Scientist: The target is the sulfite reductase [NADPH] flavoprotein alpha-component (cysJ) of Buchnera aphidicola subsp. Schizaphis graminum.

Target sequence: YKPAVATVLLNQKITGRNSTKDVHHIELDITNSNIVYTPGDALGVWYQNSSQLIKQILKLLSIRISDKVKVKDKIITIFEALKKNFELTTNTKHIIQKYTDVTQNKFLKKIISDNKKLNNYVKKTPLLKMIYDHPKKLSSQQLISILRPLKPRLYSISSSQSEMNDEVHITVGVVKKQISGTIHLGGSSSYLSQFLKIDDSVKIFVEEKSNFRLP

Starting nanobody, numbered sequentially along the chain: QVQLVESGGGMVQPGGSLRLSCAASGFTFSDKVMAWVRRAPGKGPEWVSDISGSGDSTSYADSVKGRFTISRDNAKNTLYLQMNSLKPEDTALYYCVTMYYEWGPGYFSWGQGTQVTVSS

The two are predicted to dock like this:
């Protein structure tokens, strides 16, 4: 794929006040990009993690927001690293294993020793919940060694380039889950719905429908 | 491959009725929230109605409450929209939409749409 930068033209909630669903219609200006798309293609979006989520994680791990960490060939603050470079919502078997190894948490050791328990835990436990339930003081470098690089999210394109020459439109459902009285937001859906404003830039690419995998 | 194929659109006079259908394939239909979204000429999309996977929970836009009824038949993998007391402002391209949750890759899948035209 070829990454491009688009500008937000519109971000509108399209579900009513009484709806249990929170869905946004987003229009992006792709003028001067080399983006070409056809019906059935998807739009890949690189999102940013919210400041609130980052601060929650850093507090639970006793990491100062200003601590420095090396990412690739750059030294940046841990806050900057978590904002753009790493997944903070999705949990995986790999992440759980690494967190367990770094923290030496006794409960998690029992989980990872039983494949059925591990499969079940992955399905039920977002990253923040695991850290919330099992906090530990870590270094900034230990934290990023646990995390996975941020992956773009795919959204179905709801526009036609033959009708909308210089625009691409997507529809985003806001993911919210309440676990034990705490609301957990999806990273990409909350970025696109709540934090992306008119005139903001967003990094995107087109995924052709011939490359789509079945869900 | 996810496929959603709408049908049942057409031309109808004000006060008339139409029933839209959406044939779904390529996913476990009974597990997914389904929705109808409409787009009038020159306007942005409007979320008309949605229904839970089991069919137990429904919601409607204020503009269609009392006139439209969403339903599903999970044995036939089919979503329906019964539209009664149609008005000229209901004229739009109506899309069948399925939703995926973000714990894996987030995704909406859209059908091609079926045209509804309400005019005298």
């Amino acid at each position: 794929y070829k990454p491009a930068v688009a500008t937000v033209l519109l971000n509108q909630k399209i579900t009513g006040r009484n709806s249990t669903k929170d869905v946004h219609h987003i229009e992006l200006d792709i003028t001067n990009s080399n983006i070409v798309y056809t019906p059935g293609d998807a739009l890949g979006v690189w999102y940013q993690n919210s400041s609130q989520l980052i601060k929650q994680i850093l507090k639970l791990l006793s990491i100062r927001i200003s601590d420095k960490v090396k990412v690739k060939d750059k030294i940046i603050t841990i806050f900057e690293a978590l904002k753009k470079n790493f997944e903070l919502t999705t949990n995986t078997k790999h992440i759980i294993q690494k967190y367990t190894d770094v923290t030496q948490n006794k409960f998690l050791k029992k989980i990872i020793s039983d494949n059925k328990k591990l499969n079940n835990y992955v399905k039920k436990t977002p990253l923040l919940k695991m850290i919330y339930d099992h906090p530990k003081k870590l270094s900034s470098q230990q934290l990023i060694s646990i995390l996975r690089p941020l992956k773009p999210r795919l959204y179905s394109i709801s526009s036609s380039q033959s009708e909308m020459n210089d625009e691409v439109h997507i529809t985003v459902g806001v993911v919210k889950k309440q676990i034990s009285g705490t609301i957990h937001l999806g990273g990409s859906s909350s970025y696109l719905s709540q934090f992306l404003k008119i005139d903001d830039s967003v990094k995107i690419f087109v995924e052709e429908k011939s490359n789509f995998r079945l869900p | 491959q996810v496929q959603l194929v709408e049908s049942g659109g057409g031309m109808v006079q004000p006060g008339g009725s139409l029933r839209l259908s959406c044939a779904a394939s390529g996913f476990t239909f009974s597990d997914k929230v389904m929705a109808w979204v409409r787009r009038a000429p020159g306007k942005g999309p409007e979320w008309v109605s949605d229904i839970s996977g089991s069919g137990d929970s429904t919601s409607y836009a204020d503009s269609v409450k009392g006139r439209f009824t969403i339903s599903r038949d999970n044995a036939k993998n089919t979503l329906y929209l019964q539209m009664n007391s149609l008005k000229p402002e209901d004229t739009a391209l109506y899309y069948c939409v399925t939703m995926y949750y973000e714990w894996g890759p987030g995704y909406f899948s859209w059908g091609q749409g079926t045209q509804v035209t309400v005019s005298s």

Colleague: Every complex here is modelled, and every binding outcome is predicted rather than measured.

Scientist: Is the nanobody with K32→W and D50→L better, worse or the same as the start?

Colleague: Predicted to be far worse. Binder K32, in CDR1, has no steady target contact, while D50, in CDR2, rests against target K21. The mutant has no reliable pose, and either swap could be responsible. The start remains our reference, the best design so far.

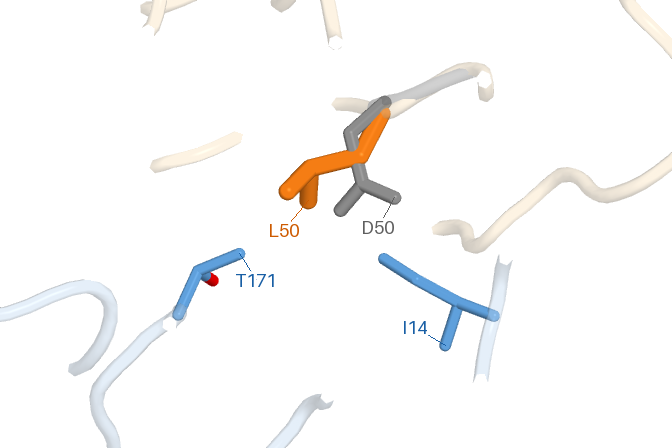
D50→L near target I14 and T171, with the old binder overlaid on the new pose, the old side chain gray, the new one orange and target residues blue. In every panel, a dashed line is a polar contact in that particular model; the text follows the consensus of the predictions, so the two can differ.

Scientist: What's the binding outcome of K32→T alone?

Colleague: A predicted reduction, so the reference stays. The mutant cannot be placed with confidence, and since the lysine has no steady contact to lose, the contacts don't explain why.

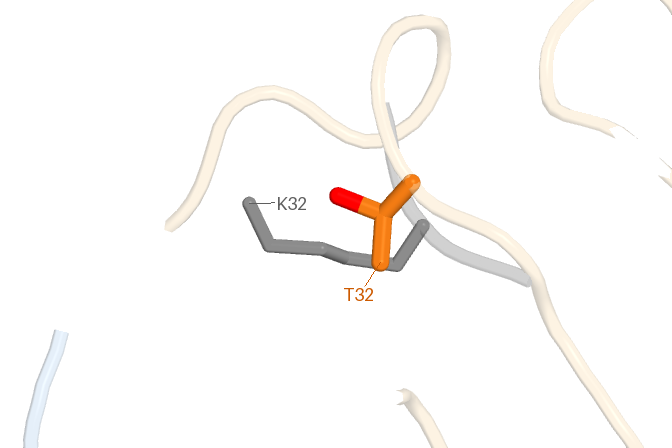
K32→T, with no target residue close enough to draw.

Scientist: How would you categorise K32→Y with P105→E: affinity-enhancing, reducing or neutral?

Colleague: Slightly enhancing in the prediction, and this becomes the reference. Binder Y32 lies against target L214 and hydrogen-bonds to the P215 backbone. In CDR3, the proline only grazes target R153, whereas glutamate forms a salt bridge with it and hydrogen-bonds to the target backbone at G187, S188 and S189. A carboxylate suits both arginine and backbone NH groups, though neither swap can take sole credit.

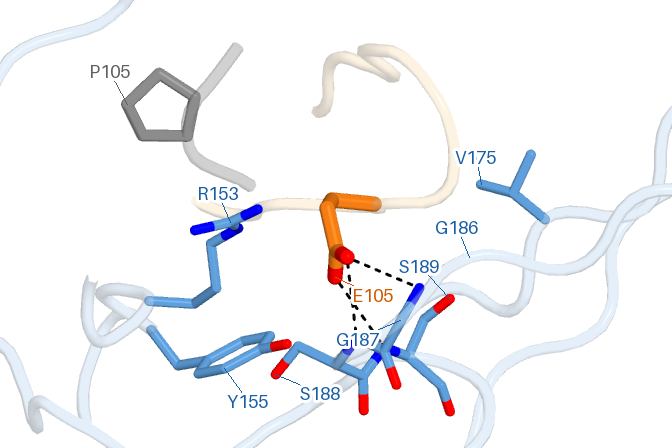
P105→E near target R153 and G186 to S189, with the old binder overlaid on the new pose.

Scientist: Is F108→K better, worse or the same?

Colleague: Far worse, by prediction, and it is dropped. Binder F108, in CDR3, sits against target V23, T171, V172 and G173. With lysine, no dependable pose emerges, probably because burying a charge on this largely nonpolar patch is costly.

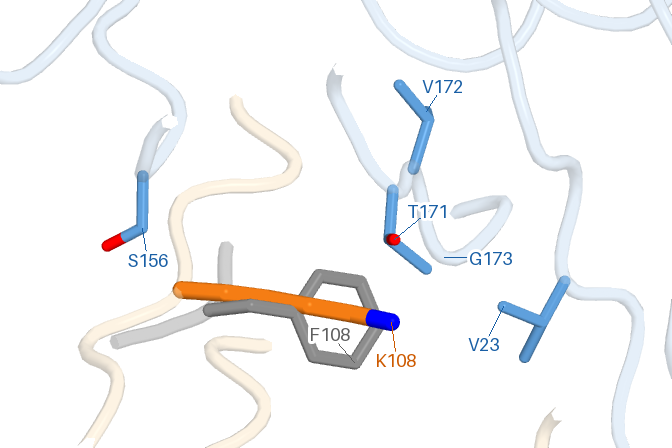
F108→K with target V23, S156 and T171 to G173.

Scientist: What comes of Y32→K with D50→K?

Colleague: A large predicted reduction, so neither is kept. In the reference, binder Y32 touches target L214 and P215, and binder D50 forms a salt bridge with target K21. The mutant's pose is uncertain. Facing lysine with lysine may cause repulsion, but losing the tyrosine could also matter.

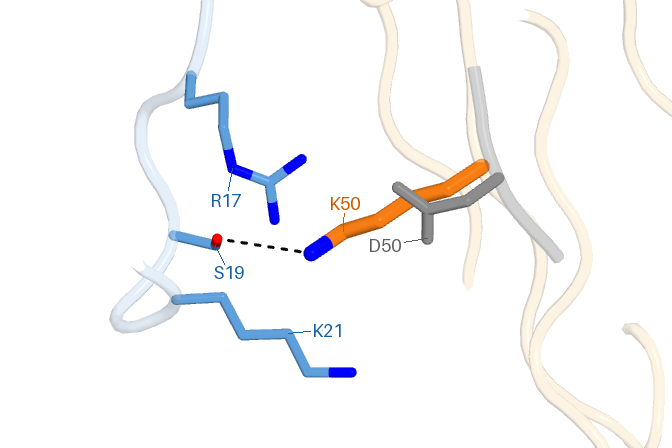
D50→K with target R17, S19 and K21.

Scientist: Which category fits D50→W?

Colleague: Strongly affinity-reducing, as modelled, and the reference holds. Tryptophan cannot make the salt bridge to target K21, and no convincing pose appears. Mutants carrying leucine, lysine or tryptophan here all fare badly, and this single swap is the clearest sign that the small acid matters.

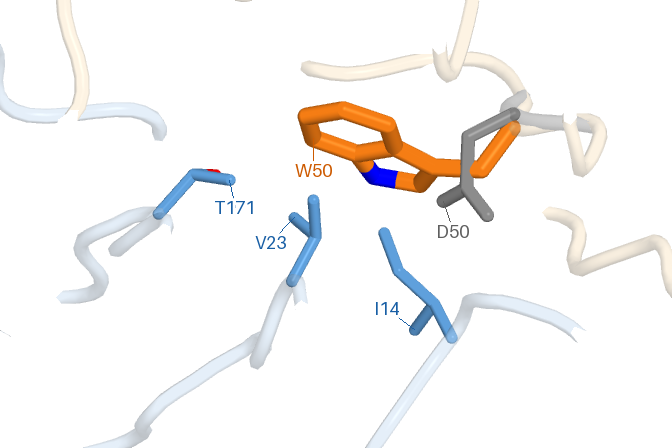
D50→W near target I14, V23 and T171, with the old binder overlaid on the new pose.

Scientist: Is V33→Q with G104→L better, worse or the same?

Colleague: Predicted to be far better, and both enter the reference. In CDR1, valine only brushes target K21, while glutamine hydrogen-bonds to it. In CDR3, glycine makes faint contact, while leucine nestles against target V175, K177, H184 and L185, its backbone bonding to S189. Binder W103 also gains target T90, N91 and T125, although binder E105 stops packing against target R153. Filling space with a hydrophobic side chain plausibly helps, but the swaps' effects cannot be separated.

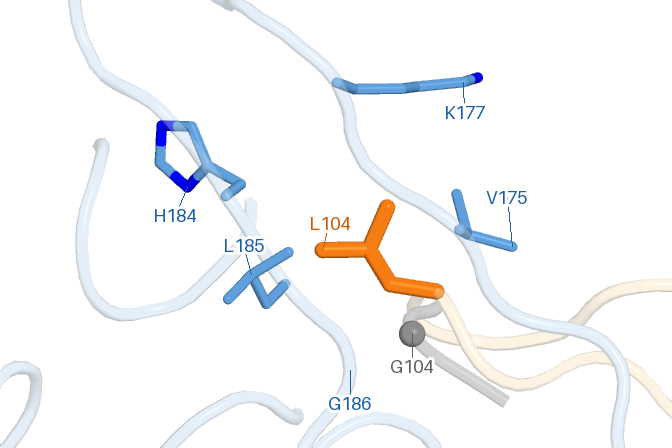
G104→L with target V175, K177 and H184 to G186.

Scientist: What's the outcome of T98→K?

Colleague: A large computed reduction, so it is set aside. Binder T98, in CDR3, skims target L214, and lysine finds no steady partner. The pose shifts: binder V2, F27 and Y32 lose target L214, while binder Q1 and V2 reach target N211 and F212, respectively. A long, charged side chain may be hard to accommodate here.

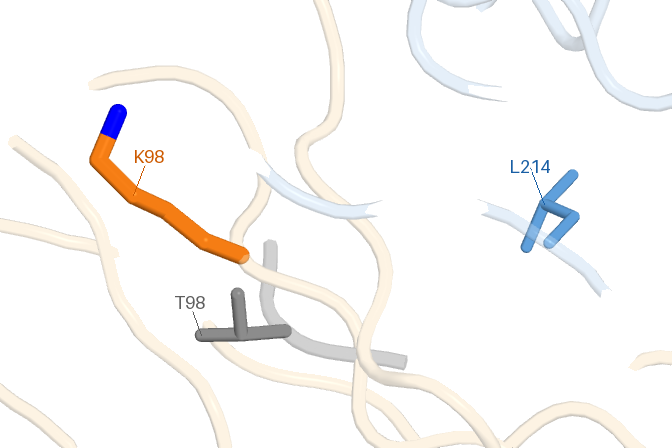
T98→K with target L214.

Scientist: How would you categorise T98→N?

Colleague: Affinity-neutral in the prediction, leaving the reference unchanged. Asparagine, also small and polar, skims target L214 as threonine does. Binder R39 gains bonds to target H25 and E27, and binder W110 to target T171, while binder Y32 loses target L214 and binder F108 loses target V172. These changes may offset each other.

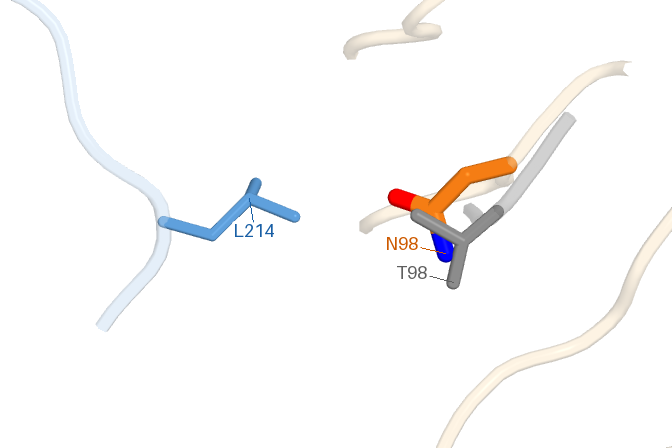
T98→N with target L214.

Scientist: Is F108→L better, worse or the same?

Colleague: About the same, as modelled, so phenylalanine stays. Leucine keeps target V23 and T171 and the backbone hydrogen bond to S156, but gives up V172 and G173. Alongside the lysine result, this suggests that hydrophobicity matters more here than an aromatic ring.

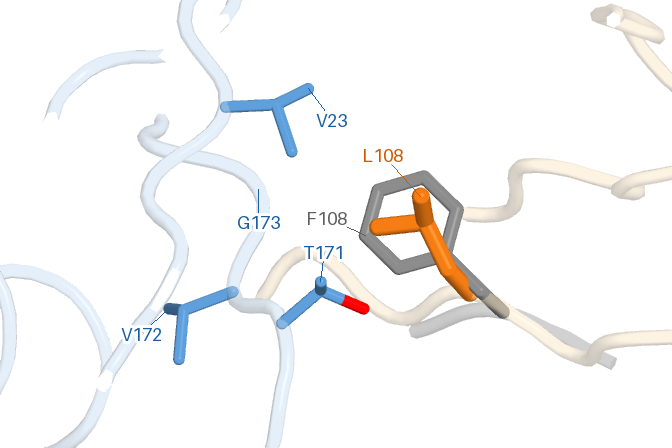
F108→L with target V23 and T171 to G173.

Scientist: What does T98→Q do to binding?

Colleague: It gives a slight predicted improvement and becomes the reference. Light contact moves from target L214 to P215. Binder F27 loses target L214, binder Y32 its bond to target P215, and binder F108 its contact with target V172, so the contacts don't explain the gain. Glutamine's tolerated length hints that lysine's problem is its charge.

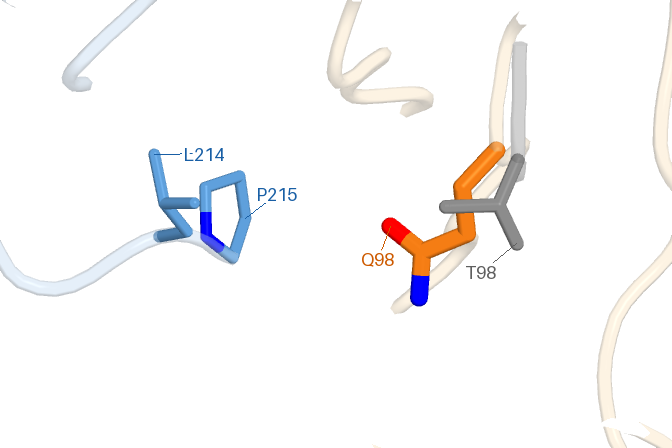
T98→Q with target L214 and P215.

Scientist: Which category fits W103→T with L104→V?

Colleague: Predicted to be strongly affinity-reducing, so neither carries forward. Binder W103, in CDR3, spreads across target T90, N91, V122, T125 and P126, whereas threonine merely grazes V175, K177 and G186. Valine keeps the backbone bond to target S189 but trades leucine's packing partners for T90 and R153. The smaller side chains probably cover too little surface, though their shares of the loss are unknown.

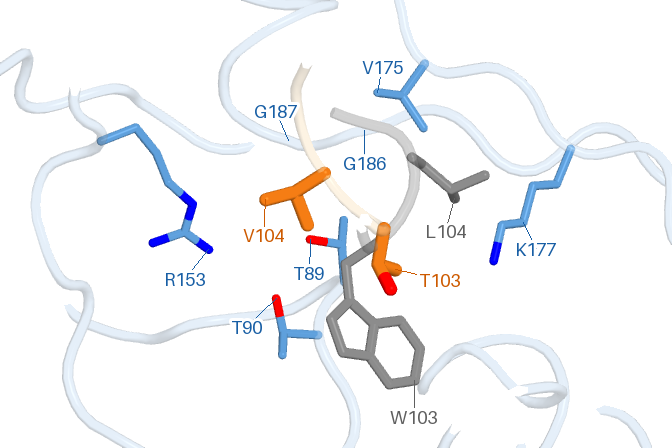
W103→T and L104→V with target T90, R153, V175, K177 and G186.

Scientist: Is L104→Y with E105→Q better, worse or the same?

Colleague: Far worse in the prediction, and the reference stands. Tyrosine leaves leucine's patch for target T89, P126 and G186. Glutamine contacts target R153 and Y155 but lacks glutamate's hydrogen bonds to G187 through S189. Binder W103 also loses target T90 and N91, and binder Q33 its bond to target K21. Added bulk, lost charge or both could be responsible.

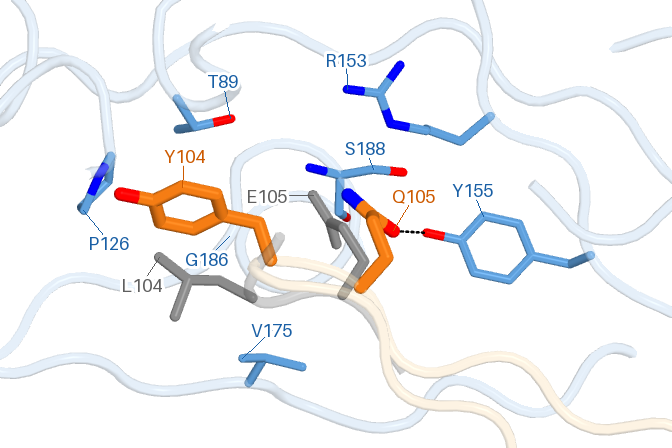
L104→Y and E105→Q with target T89, P126, R153, Y155 and G186.

Scientist: What's the outcome of W103→H with Y107→E?

Colleague: A large predicted reduction, so both are dropped. Histidine replaces tryptophan's broad contact with a light touch on target T90. Binder Y107, also in CDR3, lies against target R153 and Y155 and hydrogen-bonds to R153; glutamate meets L154 and Y155 without that bond. Losing large aromatic surfaces is a plausible cause, but neither swap is isolated.

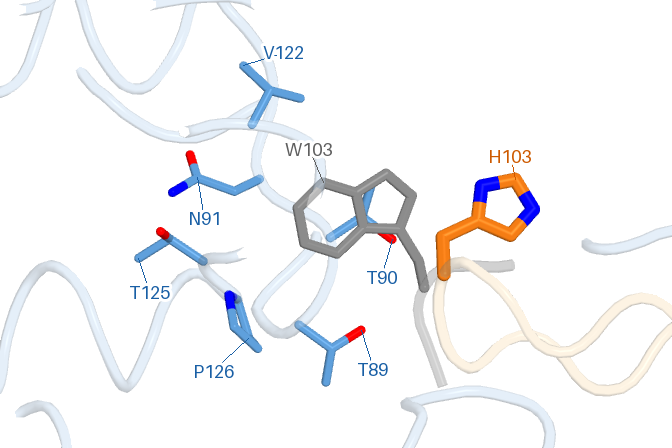
W103→H with target T89, T90, N91, V122, T125 and P126.

Scientist: Which design ranks highest overall?

Colleague: The one carrying K32→Y, V33→Q, T98→Q, G104→L and P105→E. It is predicted to bind far better than the start, with a confidently modelled interface.

Its sequence: QVQLVESGGGMVQPGGSLRLSCAASGFTFSDYQMAWVRRAPGKGPEWVSDISGSGDSTSYADSVKGRFTISRDNAKNTLYLQMNSLKPEDTALYYCVQMYYEWLEGYFSWGQGTQVTVSS

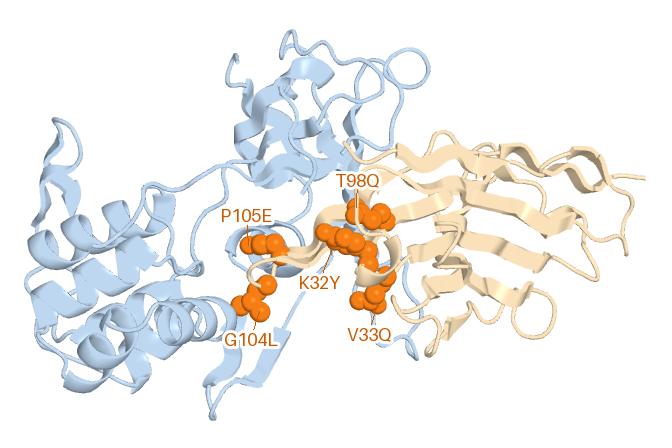
The whole final complex, with the target pale blue, the binder pale orange and side chains that differ from the start as orange spheres.

Scientist: What does this target want from a binder?

Colleague: The predictions favor an interface carried largely by the binder's CDR3: a broad aromatic at 103, leucine at 104 against target V175 and its neighbors, glutamate at 105 for the target backbone at G187 to S189, and tyrosine at 107 beside target R153. Those preferences come from paired swaps. Single swaps support phenylalanine or leucine at binder 108, a neutral polar residue at 98, and aspartate at 50, which joins binder Q33 in engaging target K21. Binder framework residues P45, W47 and W110 add packing, though no mutant tests them.

The predictions disfavor lysine at binder 98 or 108, threonine at 32, removing the acid at 50, and paired swaps that shrink W103 or replace L104.